Designing a minibinder against glucose 1-dehydrogenase

The target is a bacterial glucose 1-dehydrogenase, an enzyme that oxidizes glucose.

Target sequence: MFLKGKTALVTGATGGLGVAECEALAREGADVLMLDIKEGGKAAEIQARLPAGAGRLTFVHCDLADCAAAQALARRLDGEAGGIDILVNNAAINPLKPIDGYDLAEWDRVQAINAKAAVALAQACVPSMKRKGWGQIVNICSVTLNGGWSDFTAYVGSKGTLLGLTRAMARELGRFGIRVNAVSPGAIPTPLEREVWGDRLETYEKFLLDRQALKFRGSPEDIANAILFLVSDKARFITGQNLTVDGGWWMH

Starting binder, 68 residues in three helices: SFLERMADRMDSMMEEYDRLEEAGDPDDDEELERIERELDNGMFQFDEIVQQYPSPEDEEEIDRQLEN

This is the structural model for those sequences.
């Protein structure tokens, strides 16, 4: 358990990737603050799977569309925890519309949740990280930055902003012992994927895996393991990078 | 549903791809490449949707967002 004594703040914490991220961090000993709009019993479910001595998971309701309120909440949590050491910006939304179909309020909401919130939360966490001389920020980006998909412009733009923030914060904060990196997940199975494809799932997976260099499906745990590596001392010389974890699906 | 129709279209393209590949006619090479590109785009789009909406309960929300 290499994260004993650390506190992690994870956004989008009750979604498919978020649950695995929180579980992995807590399994290594970190206390995990799970920020999301809906808990659905997830903190208790994860806690029940953990061994004795693992970190404690705590659900905290937070709507990241209100970045000022989210920042105030994160500053309070930082003070209560004695400093947040690991920030994982995992929350995102993707309303699917052509470029001329977004109203600007909807557009602003995407940028707020996916990108501005990462700034607001970093502003809450960075002062304590500076005082400790240690901190890790991981931003969840997307392989869609490498393509250019129809109906994704608000989302892709926000992930581009998050990638730029990753690099800028890494440059600024490195001298304080704070590292800032991104992870871009590939095609990770979900219950809805299985439901939609049903008996055709094997055929779909055949074509997906023909595109991947690694000939097996990834999992949320593969993303979580990349985060564990990036926040570990084994990654001490890695900052400002975007690590694509996609089985070799989309290389750049 | 939107996702079911997307999956139906991709499934048809996958069947056509397999048929042309099995035939092995070099005159089909351009069509195979076209189908591969469309399947790549479809798989990326499908995956991004189901990453954001991972539960079967989300299918009605996806339809509201995309059924115009």
């Amino acid at each position: 358990m290499f994260l004993k004594g650390k506190t992690a703040l994870v956004t989008g914490a009750t979604g498919g990737l978020g649950v695995a991220e929180c579980e992995a961090l807590a399994r290594e000993g970190a206390d995990v603050l799970m920020l999301d709009i809906k808990e659905g019993g997830k903190a208790a479910e994860i806690q029940a799977r953990l061994p004795a001595g693992a970190g404690r998971l705590t659900f905290v309701h937070c709507d990241l569309a209100d970045c000022a309120a989210a920042q105030a909440l994160a500053r309070r949590l930082d003070g209560e925890a004695g400093g947040i050491d690991i920030l994982v910006n995992n929350a995102a939304i993707n309303p699917l519309k052509p470029i001329d179909g977004y109203d600007l309020a909807e557009w602003d909401r995407v940028q707020a949740i996916n990108a501005k919130a990462a700034v607001a939360l970093a502003q809450a966490c960075v002062p304590s990280m500076k005082r400790k001389g240690w901190g890790q920020i991981v931003n969840i980006c997307s392989v869609t930055l490498n393509g250019g998909w129809s109906d994704f412009t608000a989302y892709v733009g926000s992930k581009g902003t998050l990638l730029g923030l990753t690099r800028a914060m890494a440059r600024e904060l490195g001298r304080f012992g704070i590292r800032v990196n991104a992870v871009s997940p590939g095609a990770i199975p979900t219950p809805l994927e299985r439901e939609v494809w049903g008996d055709r799932l094997e055929t779909y997976e055949k074509f997906l895996l023909d595109r991947q260099a690694l000939k097996f499906r990834g999992s949320p745990e593969d993303i979580a393991n990349a985060i564990l590596f990036l926040v570990s001392d084994k990654a001490r010389f890695i900052t400002g990078q975007n690590l694509t974890v996609d089985g070799g699906w989309w290389m750049h | 549903s939107f996702l079911e129709r997307m999956a139906d279209r991709m499934d048809s393209m996958m069947e056509e791809y397999d048929r042309l590949e099995e035939a092995g006619d070099p005159d089909d090479d351009e069509e195979l490449e076209r189908i591969e590109r469309e399947l790549d785009n479809g798989m990326f789009q499908f995956d991004e949707i189901v990453q954001q909406y991972p539960s079967p309960e989300d299918e009605e929300e996806i339809d509201r967002q995309l059924e115009n």

The site combines target loops around Asn94, Trp149, Ala187 and Trp249 with a largely helical stretch from Pro191 to Arg211. All structures and binding changes here are computational predictions, not observations. Each mutant carries replacements in the binder and is compared with the incumbent, the best design so far.

1. Problem: Binder Met10 (helix 1) rests on target Trp197, and Leu39 (helix 2) on target Phe207. What follows from M10R and L39E? Solution: A large predicted loss, with no reliable pose. Charges probably suit these aromatic contacts poorly, though either replacement could be responsible.

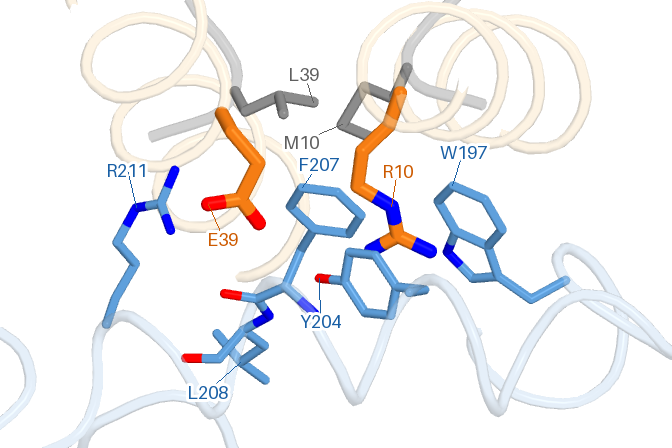
M10R and L39E overlaid on the incumbent's pose near target Trp197 and Phe207, with old side chains gray, new ones orange and target residues blue. Dashes in these pictures mark polar contacts in a single prediction; the text follows the consensus of the predictions, so the two can differ.

2. Problem: Binder Met14 (helix 1) touches target Trp197, Thr203, Tyr204 and Phe207, while Phe46 (helix 2) meets target Glu193, Val196 and Trp197. How do M14Y and F46K fare? Solution: Predicted binding is greatly reduced, and the pose is uncertain. Tyrosine may crowd its neighbors, and lysine lacks phenylalanine's broad nonpolar face.

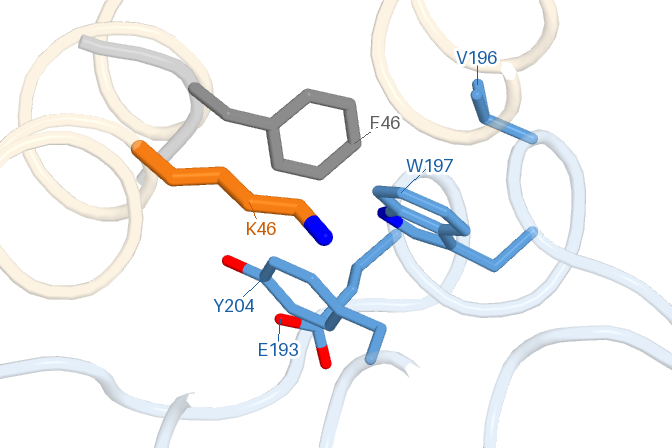
F46K overlaid on the incumbent's pose near target Glu193, Val196 and Trp197.

3. Problem: Binder Asp18 (helix 1) pairs with target Lys206 and touches Phe207. Gln52 (helix 2) contacts target Ile93 and hydrogen-bonds to the Asn94 backbone. What do D18F and Q52L do? Solution: Predicted binding is reduced. Leu52 lies against target Ala92, Ile93 and Asn94, but Phe18 only grazes target Phe207. The salt bridges to target Lys206 and, from binder Asp11, to Arg200 disappear, plausibly explaining the loss.

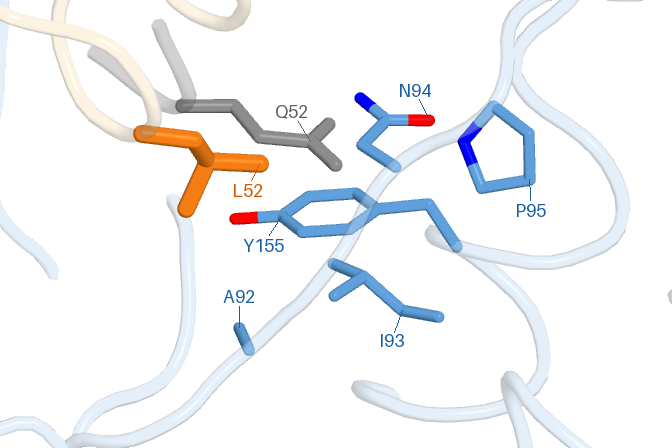
Q52L beside target Ala92, Ile93 and Asn94.

4. Problem: On binder helix 2, Met43 sits against target Tyr204, Phe207 and Leu208, and Phe46 against target Glu193, Val196 and Trp197. What comes of M43A and F46M? Solution: The predicted loss is large, and no dependable pose emerges. Both side chains stay nonpolar but shrink, suggesting that size and shape matter here.

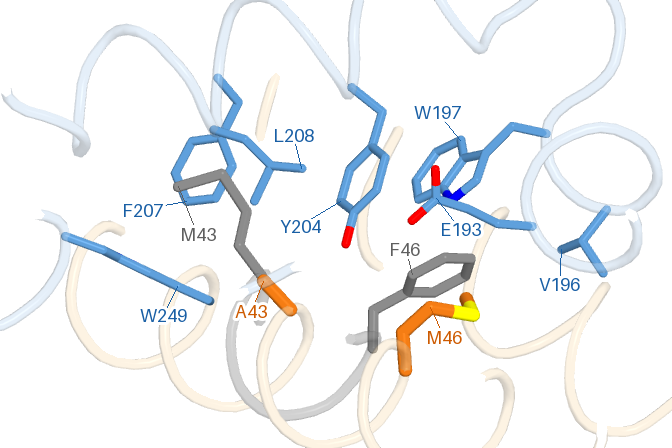
M43A and F46M near target Trp197, Tyr204, Phe207 and Leu208.

5. Problem: On binder helix 2, Ile49 touches target Leu96, and Gln52 meets target Ile93 and Asn94. What is the effect of I49F and Q52T? Solution: A predicted loss. Phe49 finds no new partner, while Thr52 keeps only target Ile93, perhaps being too short to cover this loop. Binder Gln51 also shifts its backbone hydrogen bond from target Ile188 to Gly186.

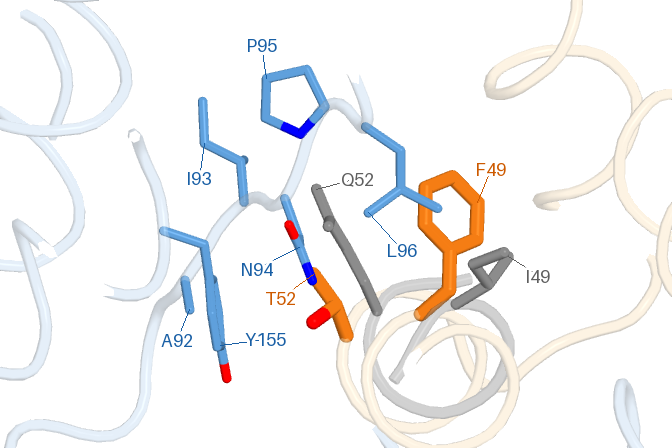
Q52T and I49F beside target Ile93, Asn94 and Leu96.

6. Problem: Binder Asp47 (helix 2) touches target Ala187 and Trp249, close to the like-charged Glu193. Loop residue Tyr53 brushes target Asn94 and Leu192. How do D47Q and Y53L compare? Solution: Predicted binding is reduced. Gln47 hydrogen-bonds to target Glu193, Tyr204 and the Ile188 backbone, and Leu53 meets target Leu192. However, binder Gln52 loses its loop contacts and Val50 leaves target Glu193, which may outweigh the new bonds.

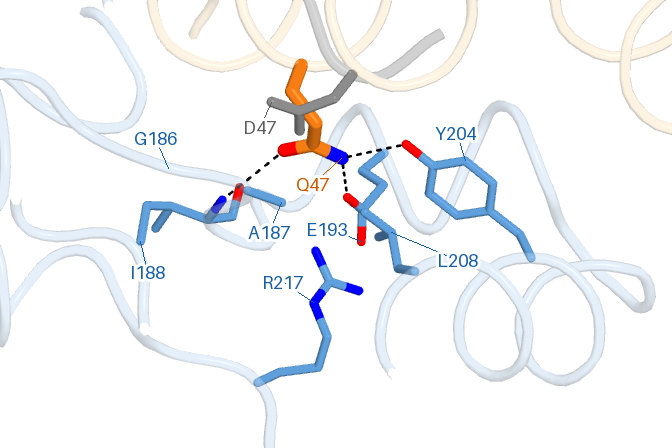
D47Q among target Ile188, Glu193 and Tyr204.

7. Problem: Binder Glu4 (helix 1) grazes target Val196, and Ile35 (helix 2) has no lasting target contact. What happens with E4R and I35L? Solution: A predicted gain makes this mutant the incumbent. Arg4 forms a salt bridge with target Glu195 and leans on Val196, while Leu35 still lacks a steady partner. Charge pairing is the likely reason, although it is not tested alone.

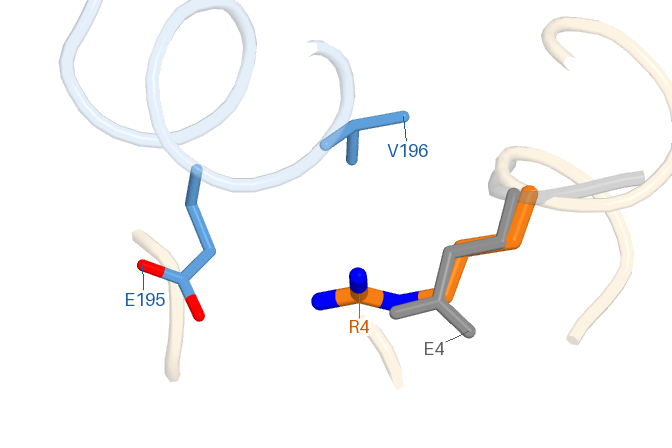
E4R beside target Glu195 and Val196.

8. Problem: On binder helix 2, Phe44 meets target Trp149, Trp249 and Trp250, and Val50 meets target Leu192 and Glu193. Where do F44Y and V50L lead? Solution: To a predicted loss. Tyr44 adds contact with target Val143 and a hydrogen bond to Trp249, and Leu50 keeps valine's partners. Extra bulk may displace the helix, since binder Gln51 loses its bond to target Ile188.

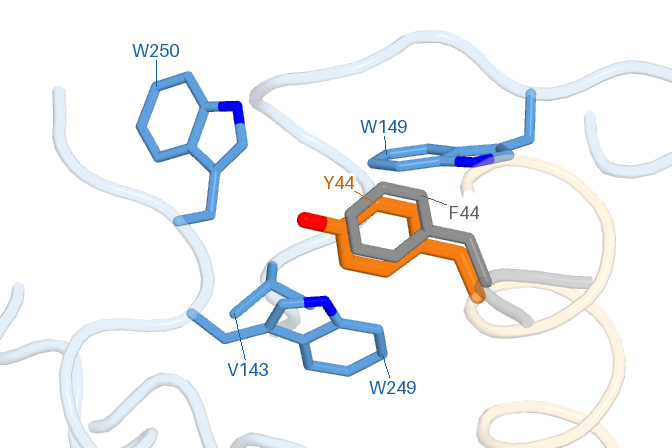
F44Y among target Val143, Trp149, Trp249 and Trp250.

9. Problem: Binder Phe44 faces those same tryptophans, and Glu59 (helix 3) touches target Leu192. What about F44W and E59F? Solution: Predicted binding falls sharply, leaving no trustworthy pose. Tryptophan may overfill the space, though Phe59 could also be at fault.

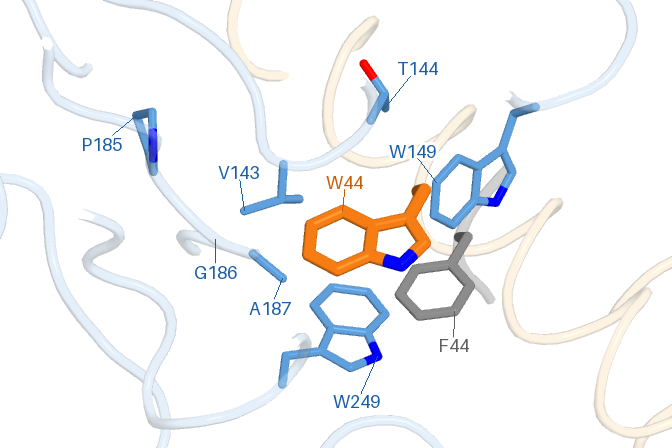
F44W near target Val143, Trp149 and Trp249.

10. Problem: Binder Phe44 lies against the target's tryptophans, while loop residue Ser55 skims target Leu192. How do F44I and S55N fare? Solution: Predicted binding is improved, and both replacements are kept. Ile44 retains the tryptophan contacts, and Asn55 only brushes target Pro191 and Leu192. Binder Asp40 now reaches target Trp250, and Gln52 regains a bond to target Asn94 lost in mutant 7. A smaller side chain at 44 may seat the helix better.

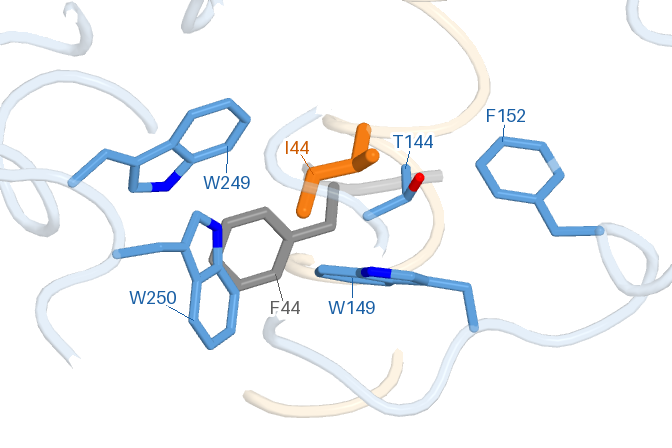
F44I among target Trp149, Trp249 and Trp250.

11. Problem: On binder helix 2, Met43 contacts target Tyr204, Phe207 and Leu208, and Gln51 bonds to the target's Ile188 backbone. What follows from M43Q and Q51P? Solution: A large predicted loss, without a credible pose. Glutamine brings a polar group to a nonpolar patch, and proline can disrupt a helix, so either might account for it.

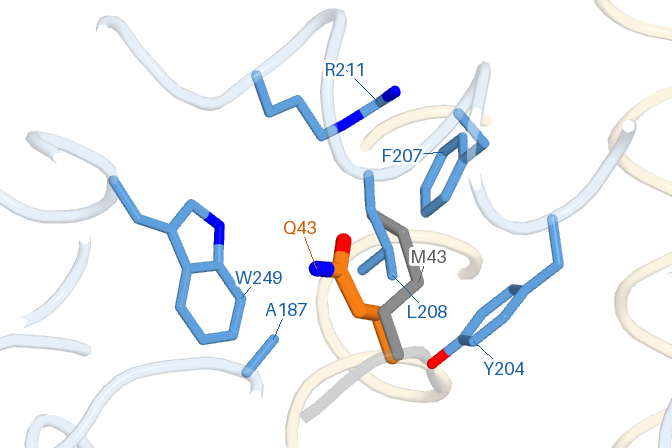
M43Q near target Tyr204, Phe207 and Leu208.

12. Problem: Binder Met10 (helix 1) now touches target Trp197 and Tyr204, while Glu36 (helix 2) grazes target Arg211. What do M10Q and E36V do? Solution: Predicted binding is reduced. Gln10 keeps only target Trp197, and Val36 remains marginal. As in mutant 1, a polar side chain at 10 seems a poor match for aromatic rings.

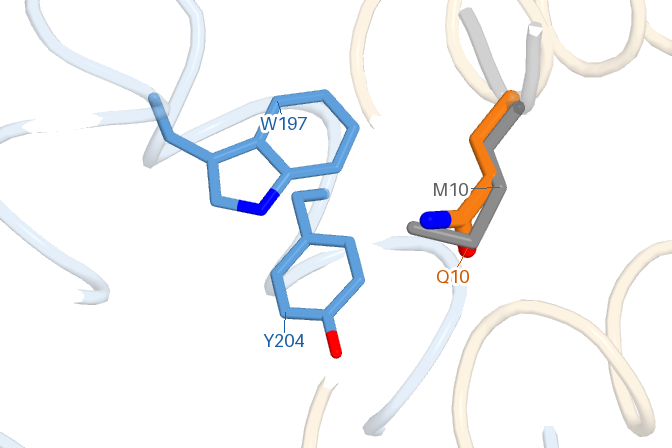
M10Q beside target Trp197 and Tyr204.

13. Problem: On binder helix 2, Asn41 touches target Trp149 and bonds to the Ser150 backbone, while Asp47 meets target Ala187 near Glu193. What comes of N41F and D47H? Solution: Predicted binding is essentially unchanged, so the incumbent stays. Phe41 trades the hydrogen bond for packing, and His47 bonds to target Tyr204. Lost contacts, including binder Met43 with target Phe207, may offset these additions.

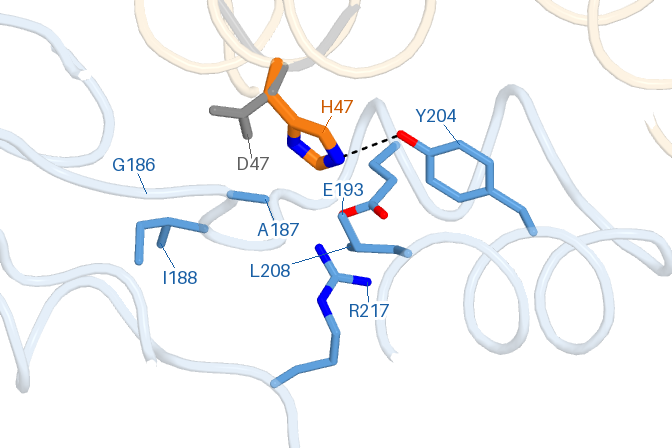
D47H among target Ala187, Glu193 and Tyr204.

14. Problem: Binder Phe46 (helix 2) rests on target Glu193, Val196 and Trp197. Loop residue Pro54 touches target Thr190 and shares a backbone hydrogen bond with Leu192. How do F46Y and P54F compare? Solution: The model predicts a large loss and cannot place the binder reliably. The added hydroxyl may not fit, or the loop may need proline's rigidity.

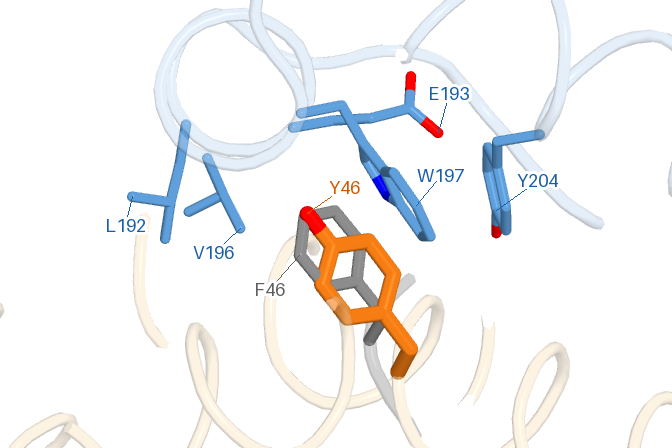
F46Y near target Glu193, Val196 and Trp197.

15. Problem: On binder helix 2, Glu36 skims target Arg211, and Ile49 touches target Leu96. What is the effect of E36R and I49V? Solution: Little predicted change, and neither is kept. Arg36 pairs with target Asp210 and bonds to the Phe207 backbone, but sits near the like-charged Arg211. Val49 loses hold of target Leu96. These effects may cancel.

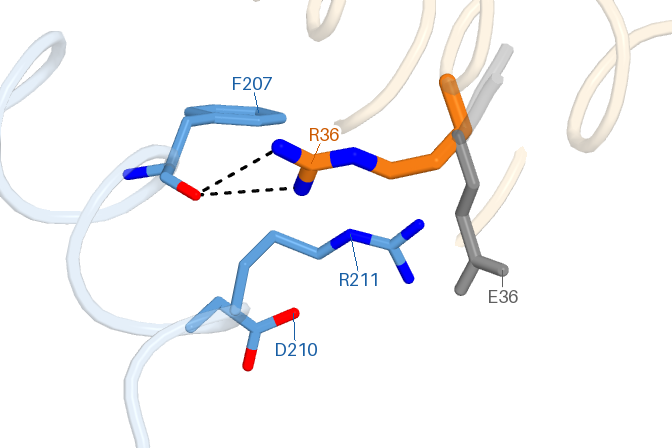
E36R beside target Phe207, Asp210 and Arg211.

16. Problem: Binder Asn41 (helix 2) meets target Trp149 and the Ser150 backbone, and Leu66 (helix 3) touches target Pro95. What happens with N41Q and L66Y? Solution: A predicted gain, and both enter the incumbent. Gln41 keeps the bond to target Ser150, while Tyr66 rests on target Leu96 and bonds to the Asn94 and Leu96 backbones. Binder Gln45 and Glu48 gain bonds to target Asp151 and Asn94, respectively. Better anchoring of these loops probably helps.

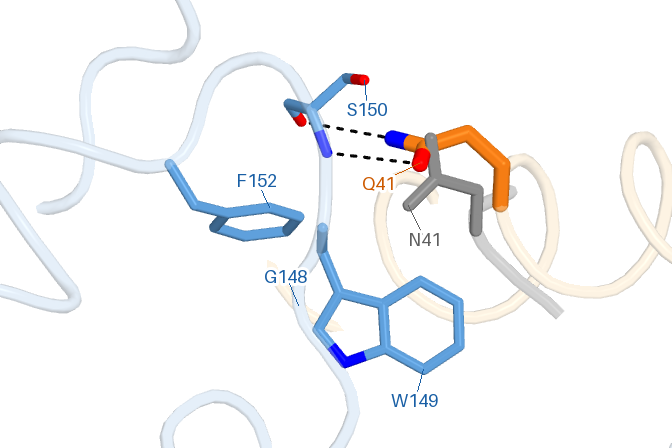
N41Q beside target Trp149 and Ser150.

17. Problem: On binder helix 2, Asp47 touches target Ala187 near Glu193, and Gln52 meets target Ile93 and the Asn94 backbone. Where do D47S and Q52L lead? Solution: Predicted binding holds about level, and the incumbent stands. Ser47 removes the like-charge pairing and Leu52 spreads onto target Ala92, but the new bonds from binder Gln45 and Glu48 vanish. Leucine seems tolerable at 52, casting suspicion on D18F in mutant 3.

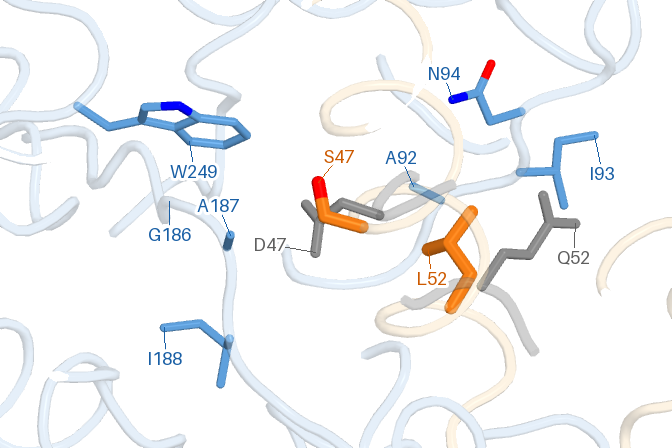
Q52L and D47S near target Ala92, Ile93, Asn94 and Ala187.

18. Problem: Binder Asp47 still sits by target Ala187 and Glu193, while Ile62 (helix 3) grazes target Leu192. What about D47S and I62V? Solution: Predicted binding is about unchanged, so neither is adopted. Ser47 keeps target Ala187, and Val62 stays peripheral. The same bonds from binder Gln45 and Glu48 disappear, perhaps offsetting any relief of repulsion.

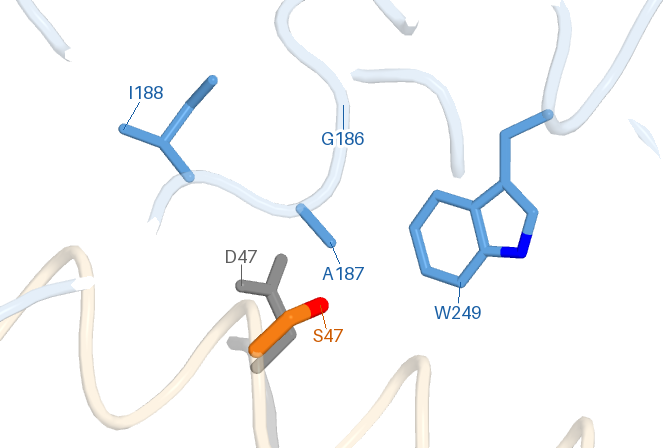
D47S beside target Gly186, Ala187 and Ile188.

The best design is mutant 16, carrying E4R, I35L, N41Q, F44I, S55N and L66Y. Its predicted binding is greatly improved over the start, and its modelled interface is confident.

Final sequence: SFLRRMADRMDSMMEEYDRLEEAGDPDDDEELERLERELDQGMIQFDEIVQQYPNPEDEEEIDRQYEN

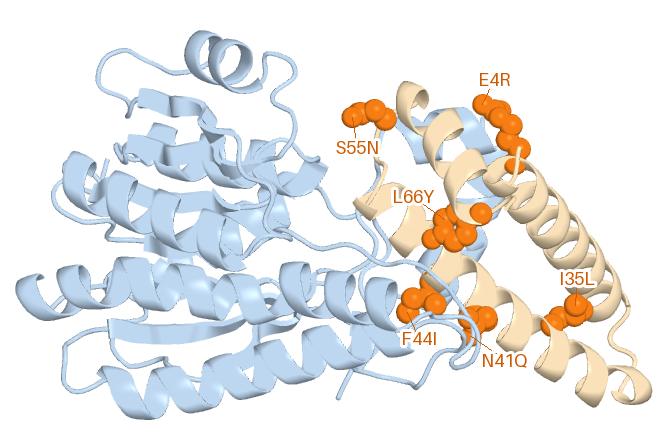
The final complex, with the target pale blue, the binder pale orange and side chains that differ from the start as orange spheres.

What does this target want? Because replacements come in pairs, single-position preferences remain inferences. The predictions favor a nonpolar core of binder Met10, Met14, Leu39, Met43 and Phe46 against target Trp197, Tyr204, Phe207 and their neighbors. They favor compact isoleucine at binder position 44, beside target Trp149 and Trp249, and retaining Val50 and Pro54 near target Leu192.

Around that core, they favor complementary charges: binder Arg4 with target Glu195, Asp8 and Asp11 with target Arg200, Asp18 with target Lys206, and Asp40 with target Arg211. Binder Gln41, Gln45, Glu48, Gln51 and Tyr66 supply hydrogen bonds, largely to the target's loops. Position 47 appears to tolerate serine or histidine without predicted benefit.

The predictions argue against charged, polar or smaller side chains in the core, larger rings at 44, and proline within helix 2. New contacts appear to help only when the surrounding interface stays well seated.